# An antibody Fv against the HigA antidote protein

The starting design is an antibody Fv modelled against a HigA family addiction module antidote protein from Pseudomonadota. All structures and binding effects described here are computational predictions, not measurements.

Target sequence: MSLVTHPSHPGEVLMELYLLPLEMSMITLAKRLDVPRTRIERLVRGQTALSADTAMRLAAFFETTPEFWMNLQRAWDLACVRETVDLSGIRPLEKKLGQAVEPPPMLGAIQAN

Starting design: VH: EVQLQQSGAELVKPGASVKLSCTASGFTFFVTLLHWVKQRPEKGLEWIGRIFPKFGVAKYDPKFQDKATITADTSSNTAYLQLSSLTSEDTAVYYCAGTFLVNLAYWGQGTTLTVSS VL: DIQMTQSPASLSASVGETVTITCRASGNINNRLAWYQQKQGKSPQLLVYNAKYLVDGVPSRFSGSGSGTQYSLKINSLQPEDFGSYYCQHASSTPGTFGGGTKLEIK

This is the structural model for those sequences.
């Protein structure tokens, strides 16, 4: 169940859920991640995307998965595009007429989440 | 789905201590903060504090700094609120509330604490 | 510390009326404001986040607005199920106090 429809930028998540609660500065994080300070500053300000490289470093440092961070970026990107994109000219691919198509079993969908 | 299940009602004497619990399911503590909120009868909501369970880091409203201790056990997905030196002012319903972001989106059912001689 | 001043403390209105509840922050909170509804005997529920976005499933007769230090929750065409208490709060990892609350009673 989705509680909210407007996700936060991954930089806001990093600031609000990690840096502020841990009382860690952006400078300290940048040093611990071995990246330029400006990479962290722009990310926290919402000016740049969270890259896969940054996701790997954050995951190593905070002991999360890299997928946690990349999923935040994915959700943000889709939300932004949904607000601006015009899809009215795109029609779904026509399906075969008269054929009942049972979708393949979801391989591990219940097990994999 | 996220659920927060709180421990049952407590009746305690003044001067004692109590430890309330809140067990989470449907998410892991490494992606959420857990908060405690007090509500006295016919009063508003008062924020007590919160914990980052993965790292054990807690913060408190200064009003509760000497009253409350918030801890967590990530192996059982359970957070605790310990209240010390109980007085009648501590009689209230206590809620735990979880976040995925900064909003208090998931609330437990509340635990009624009665402090009575 | 950001303090939230909420008004009115209580409000009586009839079904079908439109009401507005306001919340003032002691400093700029940059739309990081949440609204909660608490029905009698129940836990609070999040209604609005980031000042204006409705939680999924909240009726469209609710709307949030405001910026800076001044915020409002508007309920159009009140329904019987809307009575209860309403609270604002600065939404952060270390939130400020809740607003004092507004008890909404149906006449």
């Amino acid at each position: 169940m989705s509680l909210v429809t407007h996700p936060s930028h991954p930089g806001e998540v990093l600031m609000e859920l990690y840096l502020l609660p841990l009382e860690m500065s952006m400078i300290t994080l940048a040093k611990r991640l071995d990246v330029p300070r400006t990479r962290i500053e722009r990310l926290v300000r919402g000016q740049t995307a969270l890259s896969a490289d940054t996701a790997m470093r954050l995951a190593a440092f905070f002991e999360t998965t890299p997928e946690f961070w990349m999923n935040l970026q994915r959700a943000w990107d889709l939300a932004c595009v949904r607000e601006t994109v015009d899809l009215s000219g795109i029609r779904p691919l026509e399906k075969k007429l008269g054929q009942a198509v049972e979708p393949p079993p979801m391989l591990g969908a219940i097990q994999a989440n | 789905e996220v659920q927060l299940q709180q421990s049952g009602a407590e009746l305690v004497k003044p001067g004692a201590s109590v430890k309330l619990s809140c067990t989470a399911s449907g998410f892991t503590f490494f992606v959420t903060l857990l908060h405690w909120v007090k509500q006295r009868p016919e009063k508003g909501l008062e924020w007590i504090g919160r914990i980052f369970p993965k790292f054990g880091v807690a913060k408190y409203d200064p009003k509760f700094q000497d009253k409350a201790t918030i801890t967590a056990d990530t192996s059982s997905n359970t957070a605790y609120l310990q209240l010390s030196s109980l007085t009648s002012e501590d009689t209230a319903v206590y809620y735990c509330a979880g976040t995925f972001l900064v909003n208090l989106a998931y609330w437990g059912q509340g635990t009624t604490l009665t402090v009575s001689s | 510390d950001i303090q939230m001043t909420q008004s009115p403390a209580s409000l009586s209105a009839s079904v079908g009326e439109t009401v507005t509840i306001t919340c003032r922050a002691s400093g700029n909170i940059n739309n990081r404001l949440a609204w909660y509804q608490q029905k009698q005997g129940k836990s609070p529920q999040l209604l609005v986040y980031n000042a204006k976005y409705l939680v999924d499933g909240v009726p469209s007769r609710f709307s949030g607005s405001g910026s800076g230090t001044q915020y409002s929750l508007k309920i159009n065409s009140l329904q019987p199920e809307d009575f209860g208490s309403y609270y604002c709060q600065h939404a952060s990892s270390t939130p400020g106090t809740f607003g004092g609350g507004t008890k909404l009673e149906i006449k």

Numbering is sequential along each chain rather than following an antibody scheme. Binder residues are marked heavy or light.

The heavy chain covers a hydrophobic, helical patch made of target L17, Y18, P21, L22, F62 and F68. The light chain follows the target's N-terminal loop from L3 to H6, and light R32 forms salt bridges with target E12 and E16. Each design is compared with the parent sequence, meaning the best one so far.

## Heavy V31I and light V55I

Against the starting design, this pair is predicted to make a better binder. Heavy 31 loses its contact with target F68, while light 55 still rests against target L3. The contacts do not explain the gain. Both mutations enter the parent sequence.

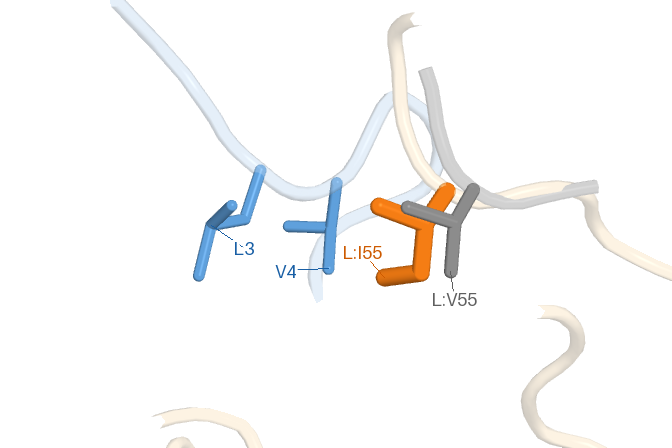
Light V55I beside target L3 and V4, with the old side chain gray, the new one orange and target residues blue. These views use one predicted model apiece and draw its polar contacts as dashes; the text goes by what most predictions agree on, which may be fewer bonds.

## Heavy L33V, heavy K54Y and light R32N

This variant's predicted binding is judged far worse, and it has no reliable placement on the target. In the parent, heavy L33 covers target L17 and P21, heavy K54 hydrogen-bonds to the backbone of target F62 and E63, and light R32 pairs with the glutamates. Shortening the leucine and removing both positive charges may undermine all these anchors together.

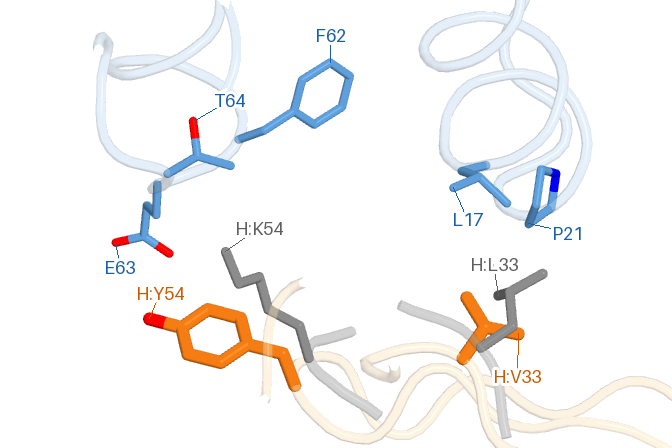
Heavy K54Y and L33V, laid onto the parent's pose, with target L17, P21, F62, E63 and T64.

## Heavy A105F

This mutant is expected to bind far less avidly than the parent. The CDR-H3 alanine only grazes target L3, and phenylalanine finds no lasting contact. Light Y49, I55 and S93 lose contacts with target T5, L3 and P21 respectively, suggesting that the bulky ring disturbs how the light chain sits.

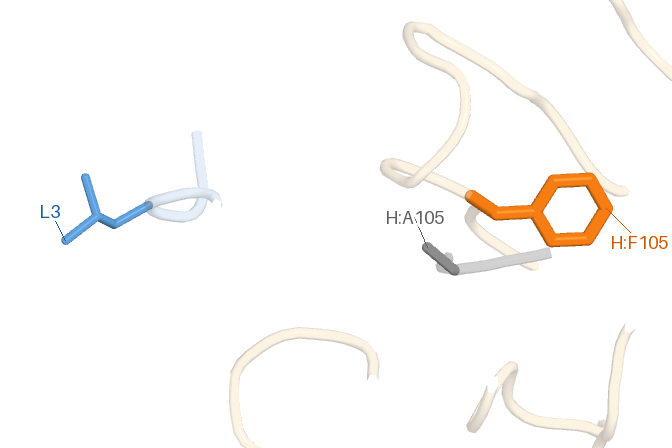
Heavy A105F near target L3.

## Heavy F55I, heavy Y106N and light L54K

The computed verdict is strongly destabilizing for binding, with no dependable pose. In the parent, heavy F55 lies against target L22 and F62, heavy Y106 meets target L3, and light L54 brushes target T5. Losing both aromatic rings is a plausible cause, though the lysine could contribute.

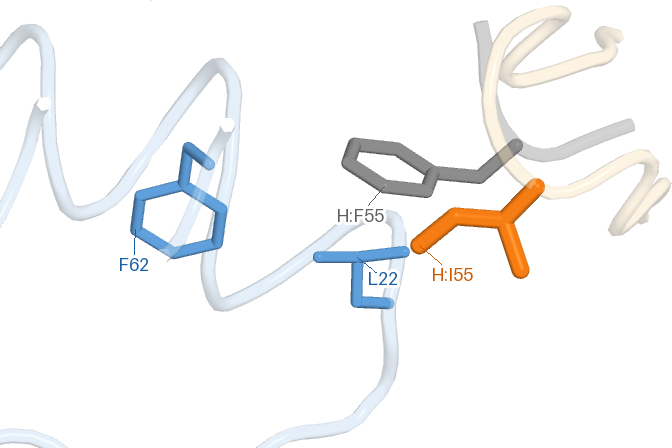
Heavy F55I with target L22 and F62.

## Light R32K and light I55V

These mutations leave a weaker predicted binder. Lysine keeps the salt bridge to target E12 but loses E16; arginine's broad guanidinium group is better shaped to span both. Valine only skims target L3, and heavy R50 and light S93 come away from target P21. The parent is retained.

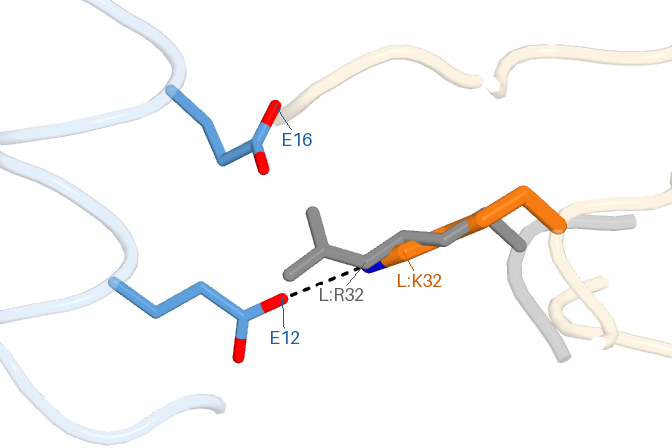
Light R32K with target E12 and E16.

## Light Y53S and light S93D

Against the parent, this pair is predicted to make a much poorer binder. Light 53 gives up its contact with target H6. Light 93 loses target P21 and a hydrogen bond to the E16 backbone, merely brushing L20 instead. Aspartate may be unwelcome so near a glutamate. Light Y49 also loses its bond to target T5, while heavy L101 gains contact with target S8.

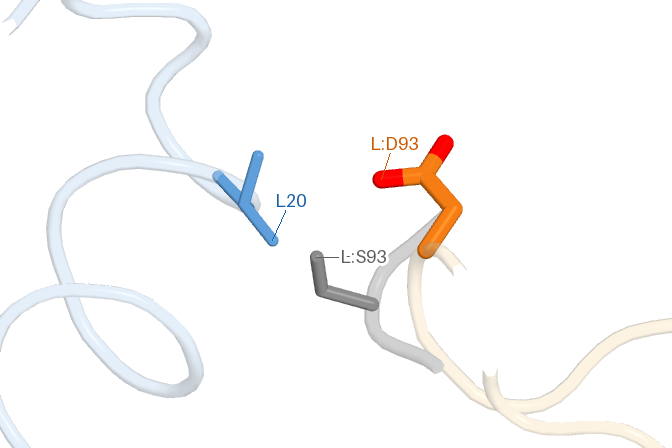
Light S93D near target L20, with the old binder laid onto the new pose.

## Heavy F55M and light S93F

Predicted binding is judged worse for this variant. The methionine keeps target L22 but trades F62 for Y18. The phenylalanine replaces serine's backbone hydrogen bond with broad contact across target S8, E12, V13, E16 and L17. The binder moves, pulling heavy L33 and R50 off target P21, so the new surface apparently comes at the expense of the existing fit.

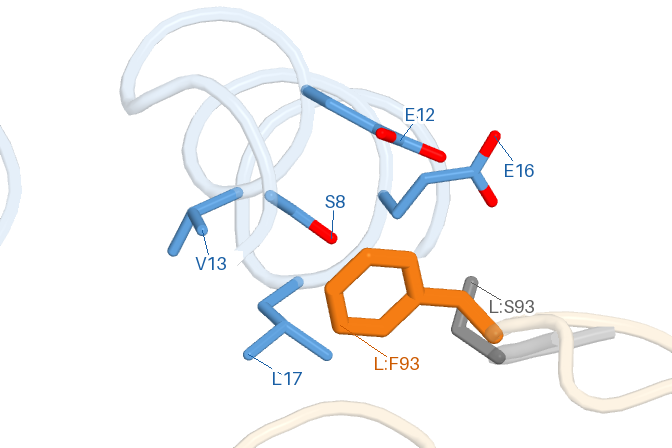
Light S93F with target S8, E12, V13, E16 and L17, the old binder laid onto the new pose.

## Heavy V57I, heavy L101N and light R32K

This mutant is expected to bind about as well as the parent. Heavy 57 loosens against target L22, and light K32 again reaches only target E12. Heavy 101 exchanges hydrophobic contact with target V13 and L17 for a hydrogen bond to S8, which may offset those losses. The parent stays unchanged.

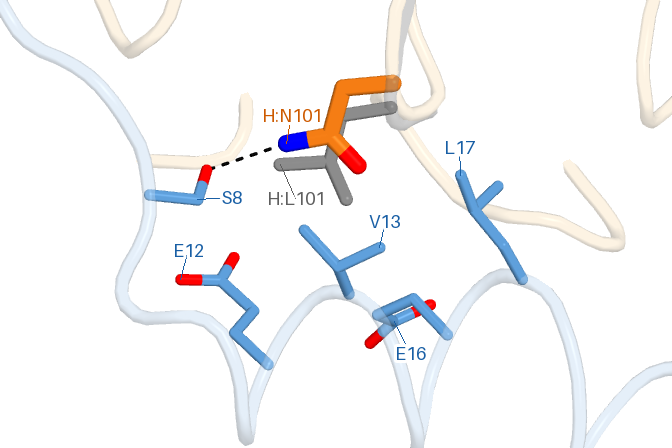
Heavy L101N with target S8, E12, V13, E16 and L17.

## Heavy K54R and heavy Y106L

The prediction here is strongly destabilizing for binding. Arginine forms a salt bridge with target E63 in place of lysine's backbone hydrogen bonds, and leucine lacks tyrosine's contact with target L3. The binder repositions, parting heavy T32 from target L17 and light S93 from target P21. The new charge pair does not appear to compensate.

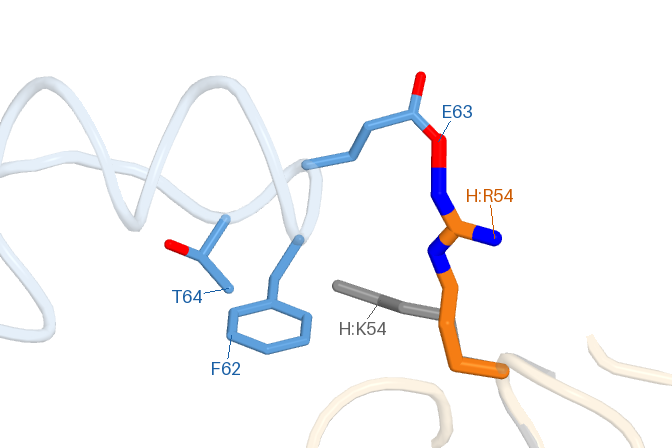
Heavy K54R with target F62, E63 and T64.

## Heavy L33I and heavy L101I

These mutations leave a far weaker predicted binder. Heavy 33 keeps target P21 and heavy 101 keeps target V13, but both lose target L17, as does heavy T32. Isoleucine branches closer to the backbone than leucine, and that shape may fit poorly around L17 despite being similarly hydrophobic.

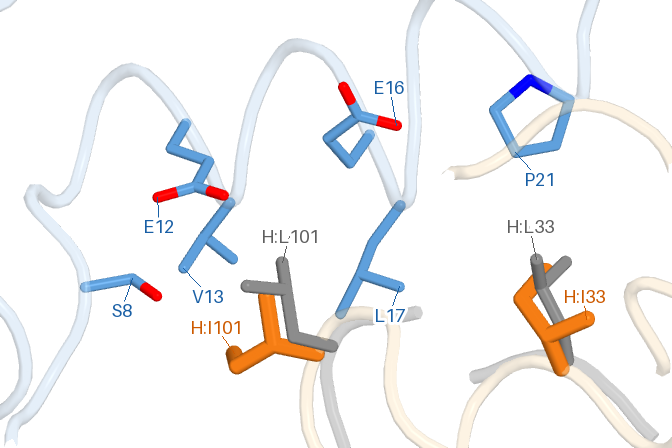
Heavy L101I and L33I with target S8, E12, V13, E16, L17 and P21.

## Heavy A105I and light Y49T

Against the parent, this pair is predicted to leave binding about unchanged. Neither new side chain holds the target. Light 49, a framework position, loses target V4 and its hydrogen bonds to the T5 and H6 backbone, and light D56 loses its bond to target L3. New contacts from heavy R50 to the target P21 backbone and heavy V102 to target E12 may balance this. Neither mutation is kept.

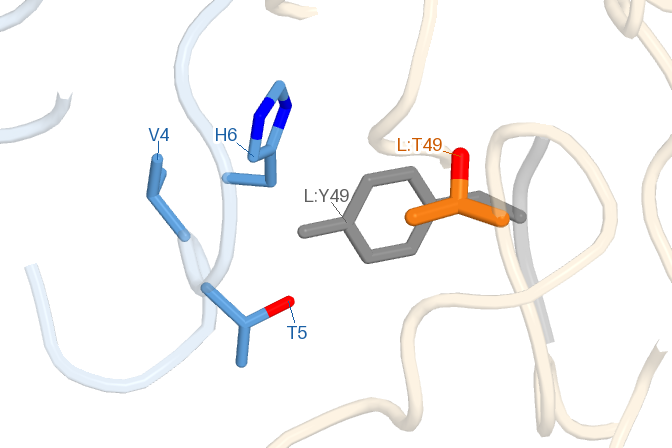
Light Y49T with target V4, T5 and H6.

## Heavy F29I and light Y49T

This variant's computed binding is judged worse. Heavy 29 has no stable target contact before or after, and light T49 again lets go of the target's N-terminal loop. This time heavy T32 also loses target L17 and heavy F55 loses target F62. Since light Y49T was tolerated in the previous design, it may not be solely responsible.

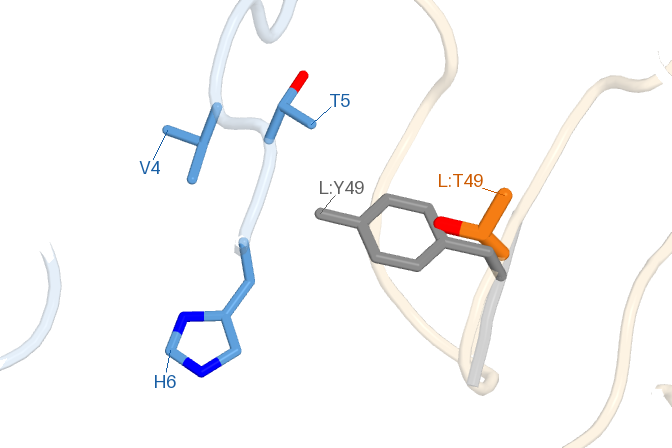
Light Y49T beside target V4, T5 and H6.

## Heavy T32V

This mutant is expected to bind more avidly than the parent. Valine swaps threonine's hydroxyl for a methyl group at nearly the same size, keeping target L17 and adding Y18. A fully nonpolar side chain probably suits this hydrophobic patch better. Heavy L101 gains target P7, while light I55 loosens from target L3. Heavy T32V joins the parent sequence.

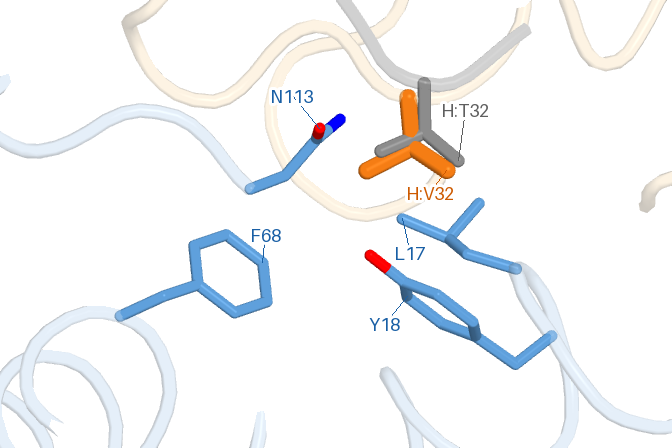
Heavy T32V with target L17, Y18, F68 and N113.

## Heavy L101G and light I55A

The modelled effect is destabilizing for binding. Glycine gives up target P7 and only grazes S8 and L17, while light 55 stays marginal at target L3. Heavy V57 and F100 also lose target L22 and L3 respectively. Trimming these side chains probably leaves space unfilled without supplying a polar interaction in return.

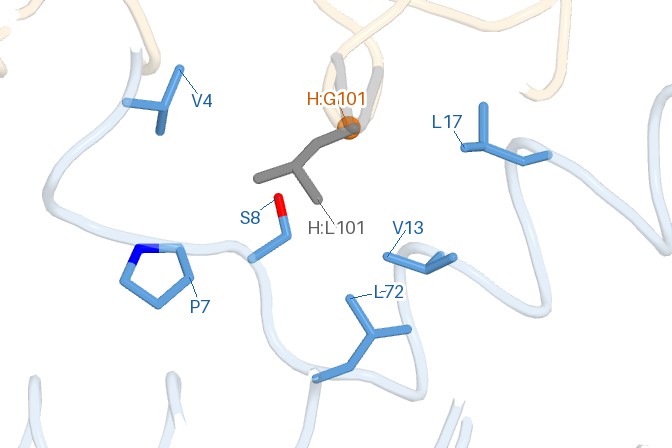
Heavy L101G with target V4, P7, S8, V13, L17 and L72.

## Heavy T28V, heavy F55Y and heavy F100L

These mutations leave a binder predicted to be about equally good. Tyrosine preserves the ring's contacts with target L22 and F62 and adds a hydrogen bond to the F62 backbone. Heavy 100 keeps target L3 but loses V4, and heavy 28 loses a faint contact with target N113. Gains and losses may cancel, and nothing is carried forward.

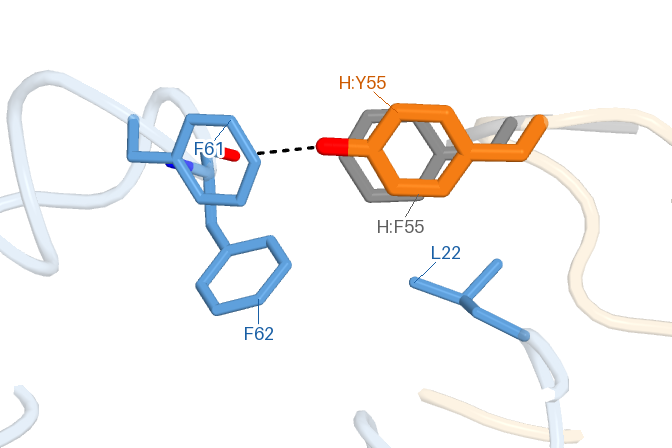
Heavy F55Y with target L22, F61 and F62.

## Heavy F29P, heavy F52H and heavy L101D

Against the parent, this combination is predicted to make a better binder. Histidine keeps the ring contacts with target Y18 and L22 and adds a hydrogen bond to the L17 backbone. Aspartate leaves target P7 and hydrogen-bonds to both the side chain and backbone of S8. Proline gives up target I110 and lightly brushes F68. The new hydrogen bonds plausibly explain the gain, though no mutation is tested alone. All three are kept.

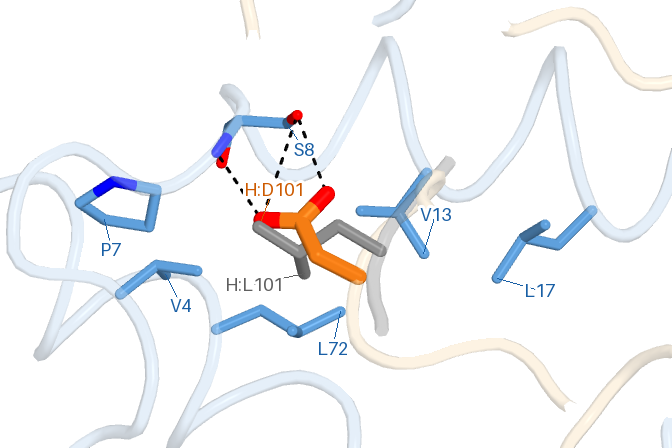
Heavy L101D with target V4, P7, S8, V13, L17 and L72.

## The resulting design

The best design overall carries heavy F29P, V31I, T32V, F52H and L101D, plus light V55I. It is predicted to bind far better than the start, with moderate confidence in the modelled interface.

Final design: VH: EVQLQQSGAELVKPGASVKLSCTASGFTPFIVLLHWVKQRPEKGLEWIGRIHPKFGVAKYDPKFQDKATITADTSSNTAYLQLSSLTSEDTAVYYCAGTFDVNLAYWGQGTTLTVSS VL: DIQMTQSPASLSASVGETVTITCRASGNINNRLAWYQQKQGKSPQLLVYNAKYLIDGVPSRFSGSGSGTQYSLKINSLQPEDFGSYYCQHASSTPGTFGGGTKLEIK

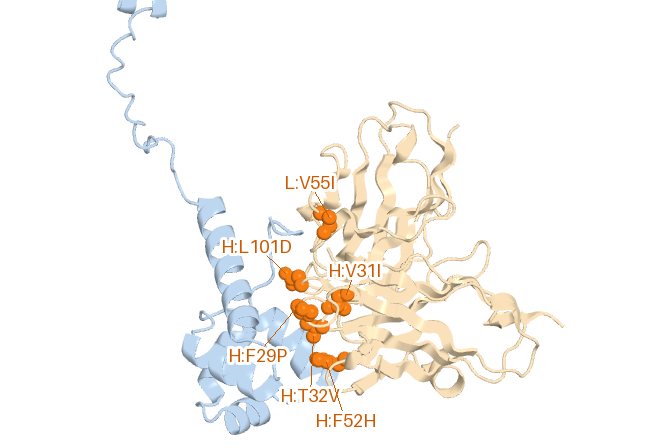
The whole final complex, with the target pale blue, the binder pale orange and side chains that differ from the start as orange spheres.

## What this target wants from a binder

The predictions favor close nonpolar cover of target L17, Y18, P21, L22 and F62, with valine at heavy 32, leucine at heavy 33 and aromatic rings at heavy 52 and 55. Around that patch they favor well-placed hydrogen bonds: heavy H52 to the target L17 backbone, heavy K54 to the target F62 and E63 backbone, heavy D101 to target S8, and light S93 to target E16. Arginine at light 32 reaches both target glutamates, whereas lysine reaches only E12.

The target's N-terminal loop is held by heavy F100 and light Y49, Y53, I55 and D56, although light Y49 can be replaced in at least one context.

The predictions disfavor phenylalanine at heavy 105. They also disfavor designs that uncover target L17, remove the ring at heavy 55 or 106, or put an acidic or bulky residue at light 93. Only heavy T32V and A105F are tested singly, so the other preferences are inferences from combinations.